# Notebook: a nanobody against a PucR-type helix-turn-helix domain

The target is the C-terminal helix-turn-helix domain of a PucR protein from Bacillaceae; folds of this type commonly bind DNA. The binder is a nanobody, a single antibody domain that reaches its target through three loops, CDR1, CDR2 and CDR3. All the structures here are computed models, and whether a change strengthens, weakens or preserves binding is likewise a computed judgement, not a measurement.

Target sequence: MFAEEIERFLNETLAPLQQESDPNNELEHTLYVYIESNKSAAETAAKLHIHINTLYKRLKKIEKLLQMNFNCPEDNLKIQLACHLKKSLDSSLLA

Starting nanobody: QVQLVQSGGGLVQAGGSLRLSCAASVRIEDLFAIGWYRQAPGKQRELVADIDIYLGIRYADSGKGRFTISRDNAKNTVYLQMNRLKPEDTAVYYCHALTDGPDDTEAWGQGTQVTVSS

Co-folded model of the target and the binder:
């Protein structure tokens, strides 16, 4: 898989999380922490220092923006892949 | 505001069974999670079982294999079937829900005493 095609996949998959009302990319960060925490709501909320209801509201907003369902195996796999690839690419980039 | 009305509970001998019910004022499908916590005297409140929108059904180890959570969406009700009860299960049982309201809210039922005599 070529680097350009990976970047296109990531931008198309995650770009809807880039909301002007969310300039710090809190939704994208929340998604990363959720996936890294093996979808543990309690662990995710603790790591983000937010109430669990706030987490669930963010997760529902993420589902709406990405037009996906965390309970759908195919959607879940796509999002997990995108998150892991994005982190790998970001960690390989030099300032 | 979500209201949770509990029923069931009471005194039972060890080895017996009880079923707790919790009726919600909203559809179960509209909740982020709904389930049961319990609190024994002098102890912290602990999860017993819940149904979570993303994680599905979860059970705490203390009741695993003996307790079953289920739901009847037509009645907006969840149930906790507790079998082979032990004196250690004696506690106040609380229905709990995480709600999708405009404010960050959770709802608690009024609590029901479960007492298991030896």
């Amino acid at each position: 898989m070529f680097a350009e095609e990976i970047e296109r996949f990531l931008n198309e998959t995650l770009a809807p999380l880039q909301q002007e009302s969310d300039p710090n990319n809190e939704l994208e960060h929340t998604l990363y922490v959720y996936i890294e925490s093996n979808k543990s709501a309690a662990e995710t909320a603790a790591k983000l220092h937010i109430h669990i209801n706030t987490l669930y509201k963010r997760l529902k907003k993420i589902e709406k923006l990405l037009q996906m369902n965390f309970n759908c195996p195919e959607d879940n796999l796509k999002i997990q892949l995108a998150c892991h690839l994005k982190k790998s690419l970001d960690s390989s980039l030099l300032a | 505001q979500v209201q949770l009305v509990q029923s069931g509970g009471g005194l039972v001998q060890a080895g017996g069974s009880l079923r707790l019910s919790c009726a919600a004022s909203v559809r179960i499908e509209d909740l982020f999670a709904i389930g049961w916590y319990r609190q024994a005297p002098g102890k912290q409140r602990e999860l017993v079982a819940d149904i979570d929108i993303y994680l599905g059904i979860r059970y705490a180890d203390s009741g695993k294999g003996r307790f079953t959570i289920s739901r009847d969406n037509a009645k907006n009700t969840v149930y906790l079937q507790m079998n082979r009860l032990k004196p250690e299960d004696t506690a106040v049982y609380y229905c709990h829900a995480l709600t999708d309201g405009p404010d960050d809210t959770e709802a608690w039922g009024q609590g029901t005493q479960v007492t298991v005599s030896s």

Residues are numbered sequentially along each chain.

In the starting model, the nanobody sits on a mostly helical surface of the target. Target Tyr56 is near the middle, with target Lys57, Lys60 and Glu63 along the same face and target Asn53 and Ile52 to one side. Target Phe70 and Asn71 lie in a loop nearby.

From CDR1, binder Phe32 lies against target Tyr56, Lys57 and Lys60. From CDR2, binder Tyr54 packs against target Tyr56, Leu59, Glu63 and Phe70 and hydrogen-bonds to Glu63. Its neighbour Asp52 hydrogen-bonds to target Tyr56, and the backbone of binder Ile53 bonds to target Asn71. From CDR3, binder Leu98 packs on target Ile52 and Tyr56. The backbones of binder Thr99 and Thr105 bond to target Asn53, and that of Gly101 to target Lys57.

This design is the first parent. Each variant below is compared with the parent of the moment.

## Phe32→Met

After Phe32→Met in CDR1, the binder is predicted to hold on to the target far more loosely than the parent does. Phe32 lays an aromatic ring against target Tyr56, Lys57 and Lys60. Met is also hydrophobic, but it is flexible and has no ring. The model no longer settles on a clear placement, so no new contacts can be read. Losing the ring is a plausible reason for the drop. The starting design stays the parent.

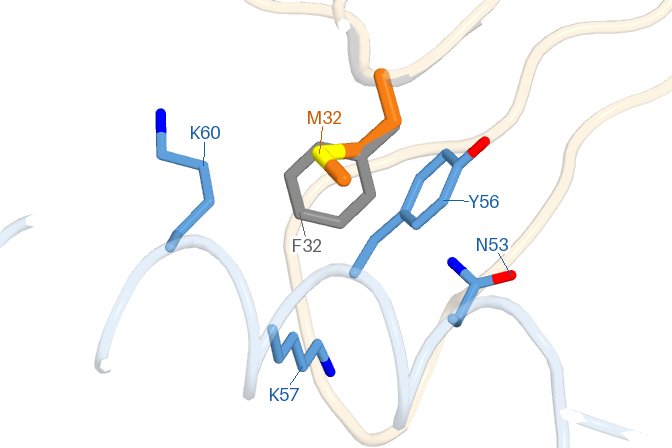
Phe32→Met laid onto the parent's pose, with the old side chain gray, the new one orange, and target Asn53, Tyr56, Lys57 and Lys60 blue. The close-ups each come from a single predicted structure, whose polar contacts are dashed; a bond that most other predictions lack is treated as absent in the text.

## Thr99→Val, Gly101→Glu and Pro102→Phe

Binding-wise, the Thr99→Val, Gly101→Glu, Pro102→Phe variant is predicted to be severely impaired. These CDR3 changes fall where the parent's backbone bonds to target Asn53 (from Thr99) and Lys57 (from Gly101), while Pro102 only grazes Lys57. The new complex is too uncertain to show what replaces those contacts. A negative Glu near a positive Lys looks reasonable on paper, yet it does not rescue the set. The changes arrive together, so the fault cannot be pinned on one of them. The parent is unchanged.

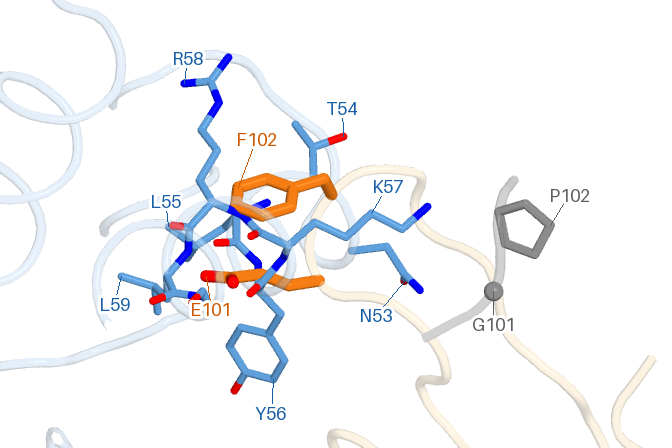
Gly101→Glu and Pro102→Phe laid onto the parent's pose, near target Asn53, Tyr56, Lys57 and Lys60.

## Thr99→Pro

Thr99→Pro in the binder: by prediction, a far poorer binder than the parent. Thr99 uses its backbone to bond to target Asn53. Proline has no backbone N–H and stiffens the chain, so it may disturb this stretch of CDR3; that is an inference, because the modelled complex is not defined well enough to show the new contacts. The starting design remains the parent.

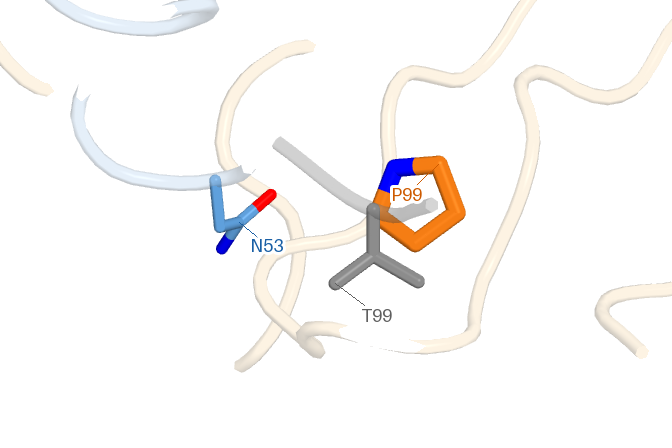
Thr99→Pro in CDR3, with target Asn53.

## Thr99→Ile, Gly101→Phe and Pro102→Glu

The Thr99→Ile, Gly101→Phe, Pro102→Glu change is predicted to help binding. The contacts do not explain why. Ile99 now only brushes target Asn53, where Thr99 had a backbone hydrogen bond. Phe101 and Glu102 make no lasting contact with the target, so the backbone bond from position 101 to target Lys57 is gone too. The benefit may lie in the loop itself, but nothing here shows that, and the changes cannot be credited separately. All three are carried forward in the new parent.

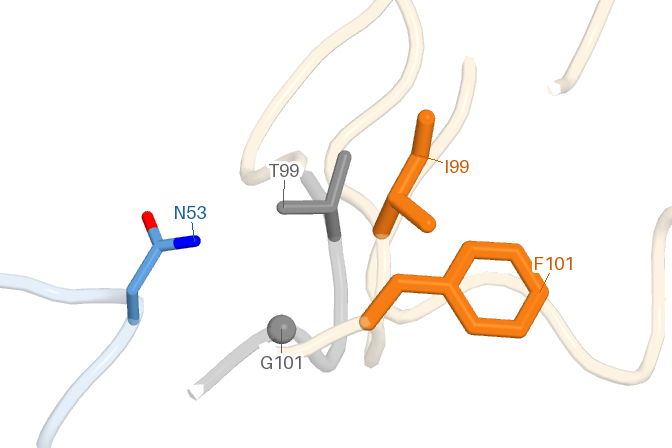
Thr99→Ile and Gly101→Phe in CDR3, with target Asn53.

## Asp104→Glu

After Asp104→Glu in CDR3, the binder is expected to hold on to the target far more loosely than the parent does. This is a puzzling result. Asp104 has no steady contact with the target, and Glu keeps the negative charge, adding only length. The variant gives no dependable placement on the target, so the contacts offer no explanation. The parent keeps Asp104.

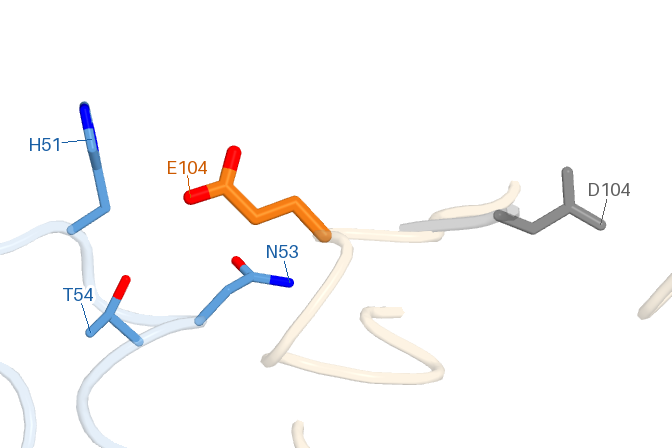
Asp104→Glu laid onto the parent's pose, with target His51, Asn53 and Thr54.

## Phe101→Ser

Binding-wise, the Phe101→Ser variant is predicted to be impaired. The contacts alone would suggest otherwise. Phe101 touches nothing steadily on the target, whereas the backbone of Ser101 bonds to target Lys57, and binder Tyr54 gains a hydrogen bond to the backbone of target Lys60. Even so, the variant falls behind. Phe101 therefore seems to matter in this parent for a reason the target contacts do not show. It stays.

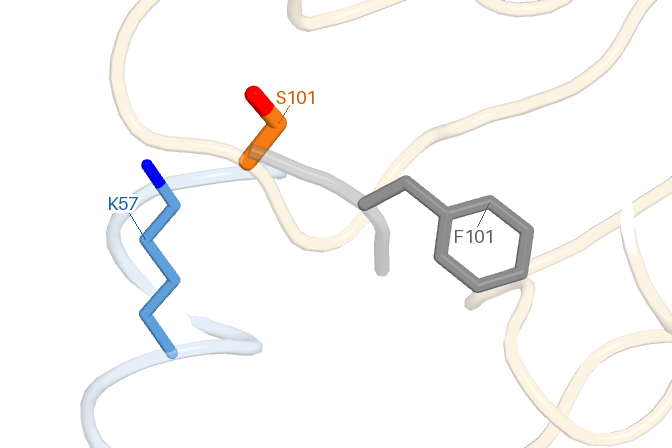
Phe101→Ser in CDR3, with target Lys57.

## Ile53→Met

Ile53→Met in the binder: likely on par with the parent, according to the prediction. Ile53 packs on target Tyr56 from CDR2, and its backbone bonds to target Asn71. Met53 keeps both contacts and also reaches target Lys60. One hydrophobic side chain replaces another, which fits the lack of any real difference. The change is not carried forward, so the parent keeps Ile53.

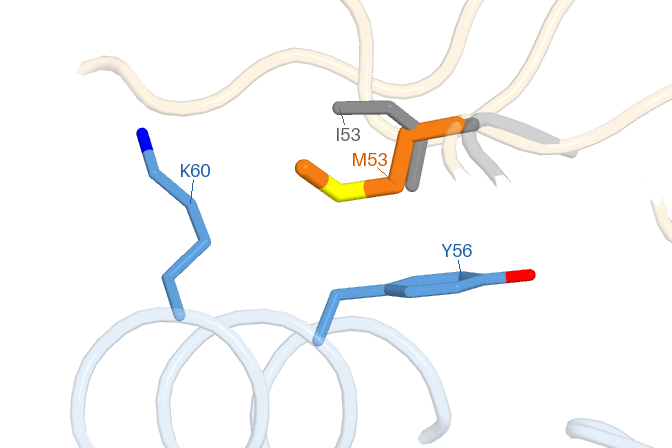
Ile53→Met in CDR2, with target Tyr56 and Lys60.

## Gly56→Val

The Gly56→Val change is predicted to help binding. Gly56, in CDR2, has no side chain to offer and no steady contact; Val56 lightly touches target Lys39. Other contacts shift as well. Binder Leu98 now packs on target Ile52, and binder Asp100 forms a salt bridge with target Lys57, while the backbone bond from Ile53 to target Asn71 disappears. The new pairing of opposite charges may contribute more than Val56's own slight touch. Val56 joins Ile99, Phe101 and Glu102 in the new parent.

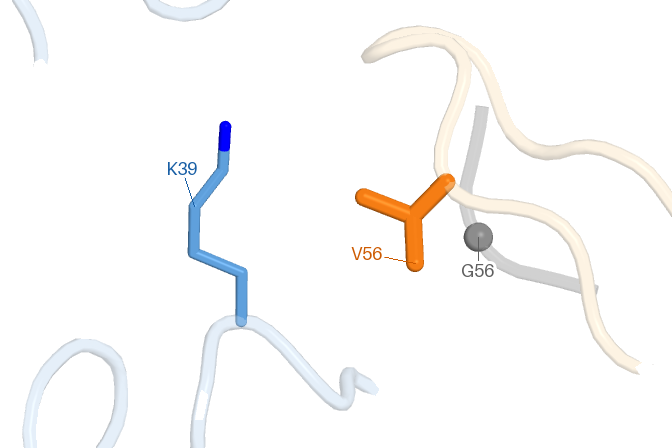
Gly56→Val in CDR2, with target Lys39.

## Ile53→Met, Val56→Gly and Ile57→Thr

After Ile53→Met, Val56→Gly and Ile57→Thr, the binder is predicted to hold on to the target more loosely than the parent does. Met53 packs on target Lys60 instead of Tyr56, though its backbone regains the bond to target Asn71. Gly56 gives up the light touch on target Lys39, and position 57 has no steady contact before or after. Elsewhere, binder Tyr54 no longer packs on target Tyr56, nor binder Leu98 on target Ile52. Reduced packing is a reasonable explanation, but the three changes are not separated. The parent stands.

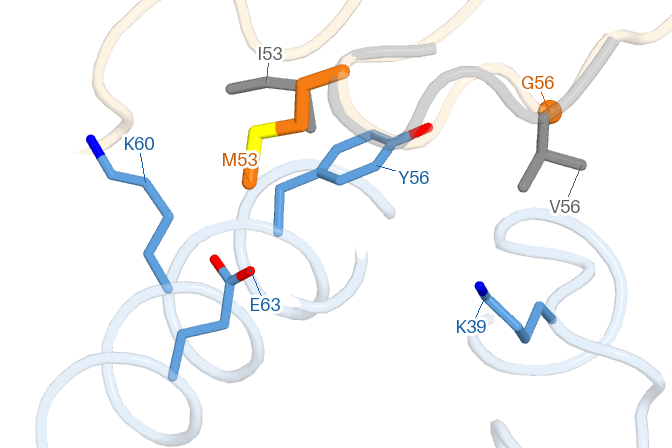
Ile53→Met and Val56→Gly in CDR2, with target Lys39, Tyr56, Lys60 and Glu63.

## Phe32→Ser

Binding-wise, the Phe32→Ser variant is predicted to be severely impaired. In this parent, Phe32 packs on target Asn53, Tyr56 and Lys57. Ser is small and polar and cannot cover that surface. The model loses a definite arrangement of the two proteins, so its contacts cannot be compared. The missing aromatic bulk is the likely cause. Phe32 remains in the parent.

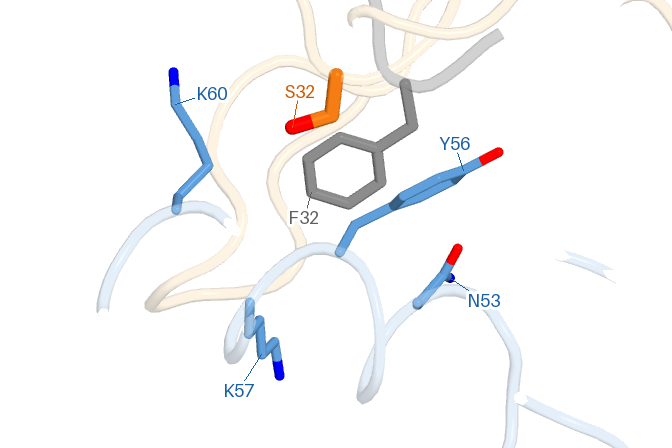
Phe32→Ser in CDR1, with target Asn53, Tyr56, Lys57 and Lys60.

## Asp104→Glu, with Val56 in the parent

Asp104→Glu in the binder: this time, likely on par with the parent, as modelled. The same change was predicted to be very harmful before Val56 was present. Here, neither Asp104 nor Glu104 has a steady contact with the target, and the negative charge is preserved, which fits a neutral result. Why the earlier parent was so much less tolerant is not visible in the contacts. Asp104 is kept.

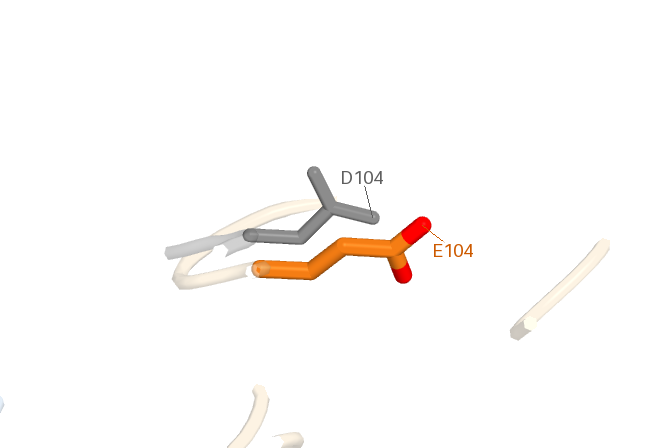
Asp104→Glu in CDR3, where no target residue is close enough to be drawn.

## Ile28→Val, Ile99→Phe and Thr105→Ser

The Ile28→Val, Ile99→Phe, Thr105→Ser change is predicted to be neutral for binding. Position 28, in CDR1, has no steady contact with either residue. In CDR3, Phe99 keeps the backbone hydrogen bond to target Asn53 that Ile99 makes in this parent. Ser105 only skims Asn53, where the backbone of Thr105 had bonded to it, and binder Tyr54 stops packing on target Tyr56. The retained bond at position 99 may help the set hold level, although a combined result could also hide opposing effects. The parent does not change.

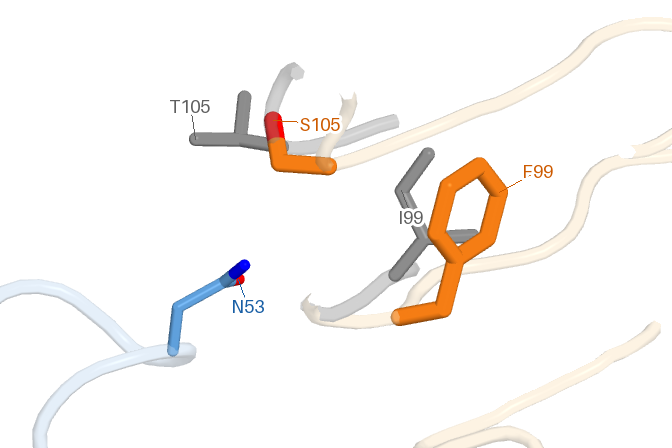
Ile99→Phe and Thr105→Ser in CDR3, with target Asn53.

## Tyr54→Arg

After Tyr54→Arg in CDR2, the binder is expected to hold on to the target far more loosely than the parent does. Tyr54 packs on target Tyr56, Leu59, Glu63 and Phe70 and hydrogen-bonds to Glu63. Arg could in principle attract the negative Glu63, but it lacks the aromatic ring that suits the hydrophobic neighbours. No trustworthy complex emerges, so whether Arg54 ever meets Glu63 is unknown. Tyr54 stays.

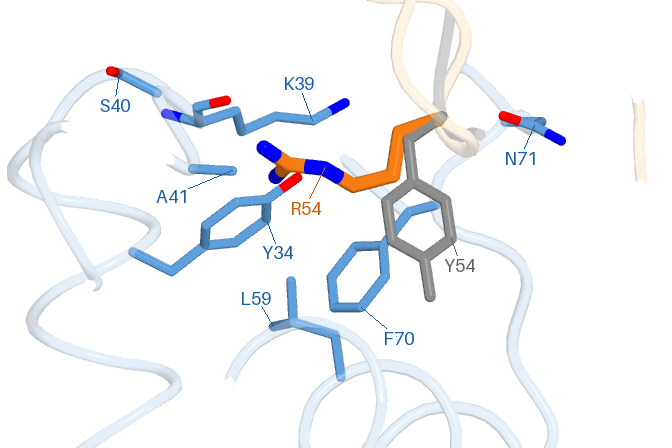
Tyr54→Arg laid onto the parent's pose, with target Tyr34, Lys39, Leu59, Phe70 and Asn71.

## Phe32→Leu, Ile53→Arg and Leu55→Tyr

Binding-wise, the Phe32→Leu, Ile53→Arg, Leu55→Tyr variant is predicted to be severely impaired. Leu32 still packs on target Tyr56 and Lys60, but not on Asn53 or Lys57. Arg53 trades packing on target Tyr56 for a salt bridge with Glu63 and a backbone bond to Asn71. Tyr55, like Leu55, just grazes Asn71. Binder Asp100 pairs with target Lys60, and Leu98 moves from target Ile52 to Tyr56. Binder Tyr54 loses its packing on Tyr56, and Ile99 its backbone bond to Asn53. The new charge pairs evidently do not make up for the whole set of changes, and no single one can be blamed. The parent is retained.

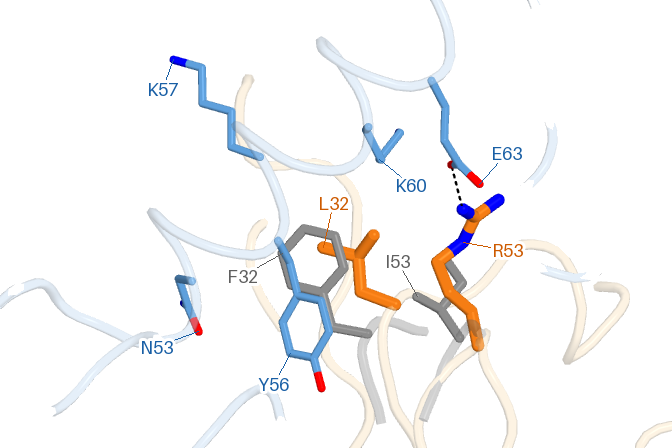
Phe32→Leu and Ile53→Arg, with target Asn53, Tyr56, Lys57, Lys60 and Glu63.

## Phe32→Pro, Val56→Ile and Ile99→Ala

Phe32→Pro, Val56→Ile and Ile99→Ala in the binder: by prediction, a far poorer binder than the parent. Pro32 touches only target Tyr56, and Ala99 drops the backbone bond to Asn53. Ile56, by contrast, packs more fully on target Lys39, and binder Arg58 reaches target Ala42. Leu98 shifts from target Ile52 to Asn53; Ile53 regains its backbone bond to Asn71 but leaves Tyr56, as does Tyr54. Weaker packing around Tyr56 could account for the loss, but the changes are not isolated. None is kept.

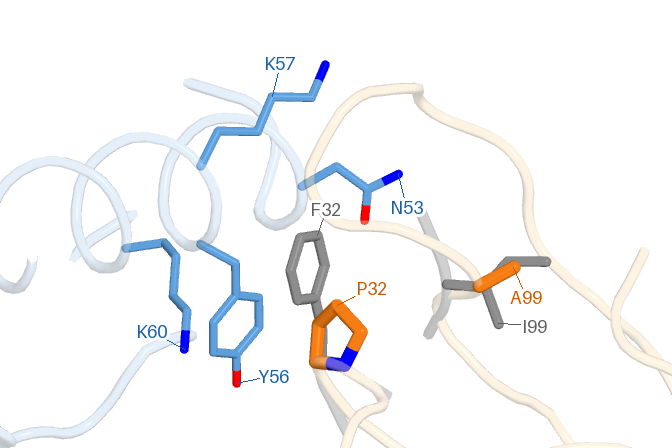
Phe32→Pro and Ile99→Ala, with target Asn53, Tyr56, Lys57 and Lys60.

## Tyr54→Gly

The Tyr54→Gly change is predicted to hurt binding badly. Glycine has no side chain with which to replace either the packing on target Tyr56, Leu59, Glu63 and Phe70 or the hydrogen bond to Glu63. The model cannot place the binder with any assurance. Losing the whole tyrosine side chain is the simplest explanation. The parent keeps Tyr54.

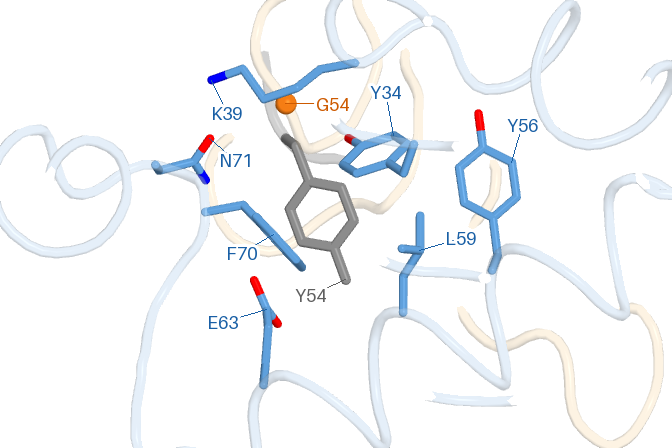
Tyr54→Gly in CDR2, with target Tyr56, Leu59, Glu63 and Phe70.

## Tyr54→Arg, Leu98→Ile and Ile99→Leu

After Tyr54→Arg, Leu98→Ile and Ile99→Leu, the binder is predicted to hold on to the target far more loosely than the parent does. Tyr54→Arg alone already gives a large predicted loss in this parent, so it may be enough to explain this one. Leu98 packs on target Ile52 and Ile99 bonds through its backbone to Asn53, but the variant's position is too unclear to show what Ile98 and Leu99 do. Their own effects remain unknown. The parent stands.

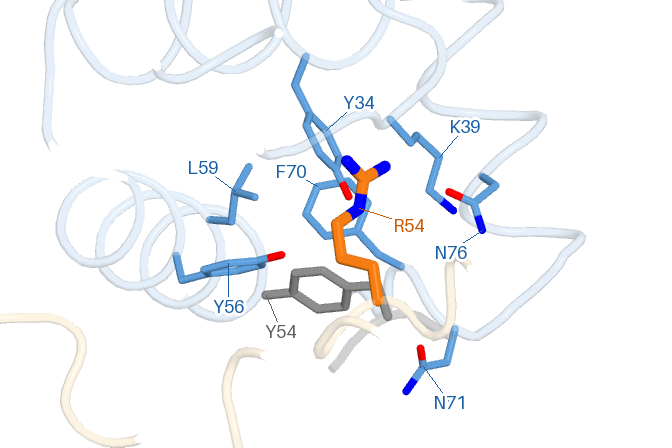
Tyr54→Arg laid onto the parent's pose, with target Tyr56, Leu59, Phe70 and Asn71.

## Phe32→Trp

Binding-wise, the Phe32→Trp variant is predicted to be essentially unchanged. Trp32 packs on target Asn53, Tyr56 and Lys60, whereas Phe32 packs on Asn53, Tyr56 and Lys57. The larger side chain keeps an aromatic surface against Tyr56 and exchanges one lysine for another, which fits a level result. Phe32 is kept.

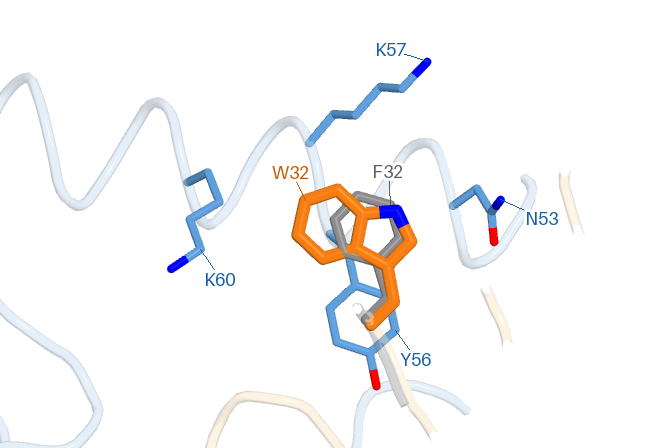
Phe32→Trp in CDR1, with target Asn53, Tyr56, Lys57 and Lys60.

## The best design

The overall best is the parent that carries Gly56→Val, Thr99→Ile, Gly101→Phe and Pro102→Glu. It is predicted to bind far better than the starting design, though its modelled interface is only moderately certain.

Final nanobody: QVQLVQSGGGLVQAGGSLRLSCAASVRIEDLFAIGWYRQAPGKQRELVADIDIYLVIRYADSGKGRFTISRDNAKNTVYLQMNRLKPEDTAVYYCHALIDFEDDTEAWGQGTQVTVSS

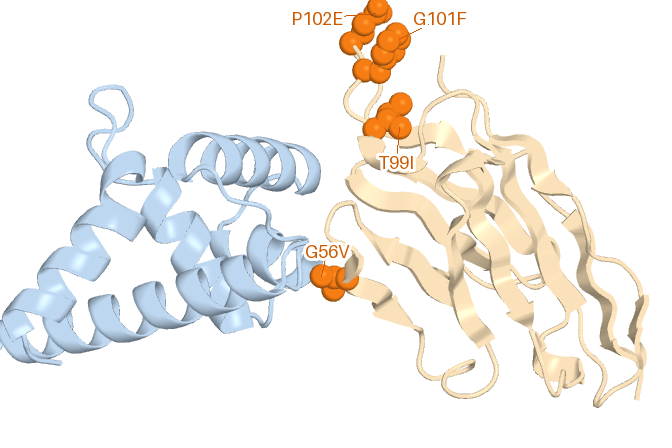
The whole final complex, with the target pale blue, the binder pale orange, and the side chains that differ from the start shown as orange spheres.

## What this target wants from a binder

The predictions favor an aromatic side chain at binder position 32, against target Tyr56 and its neighbouring lysines. Phe and Trp do about equally well; Met and Ser each lose heavily on their own. Leu and Pro also appear in much poorer variants, but only alongside other changes.

They also favor Tyr at position 54, where it combines packing on target Tyr56, Leu59 and Phe70 with a hydrogen bond to Glu63. Arg and Gly both fail there. At position 53, Ile and Met are interchangeable when nothing else changes; Arg appears only in a failed combination, despite its salt bridge.

Val at position 56 is favored over Gly. In CDR3, Ile99, Phe101 and Glu102 improve the design as a set, and only Phe101 has separate support, since Ser there is worse. Pro at 99 is best avoided, at least in the starting loop. Asp at 104 is the cautious choice, because Glu is harmful in one parent and neutral in another.

Binder Asp52, which hydrogen-bonds to target Tyr56, and binder Asp100, which pairs with target Lys57, look worth keeping, though neither is ever varied. More broadly, added charge or an extra hydrogen bond does not guarantee a predicted gain here. Keeping the aromatic packing around target Tyr56 is the safer guide.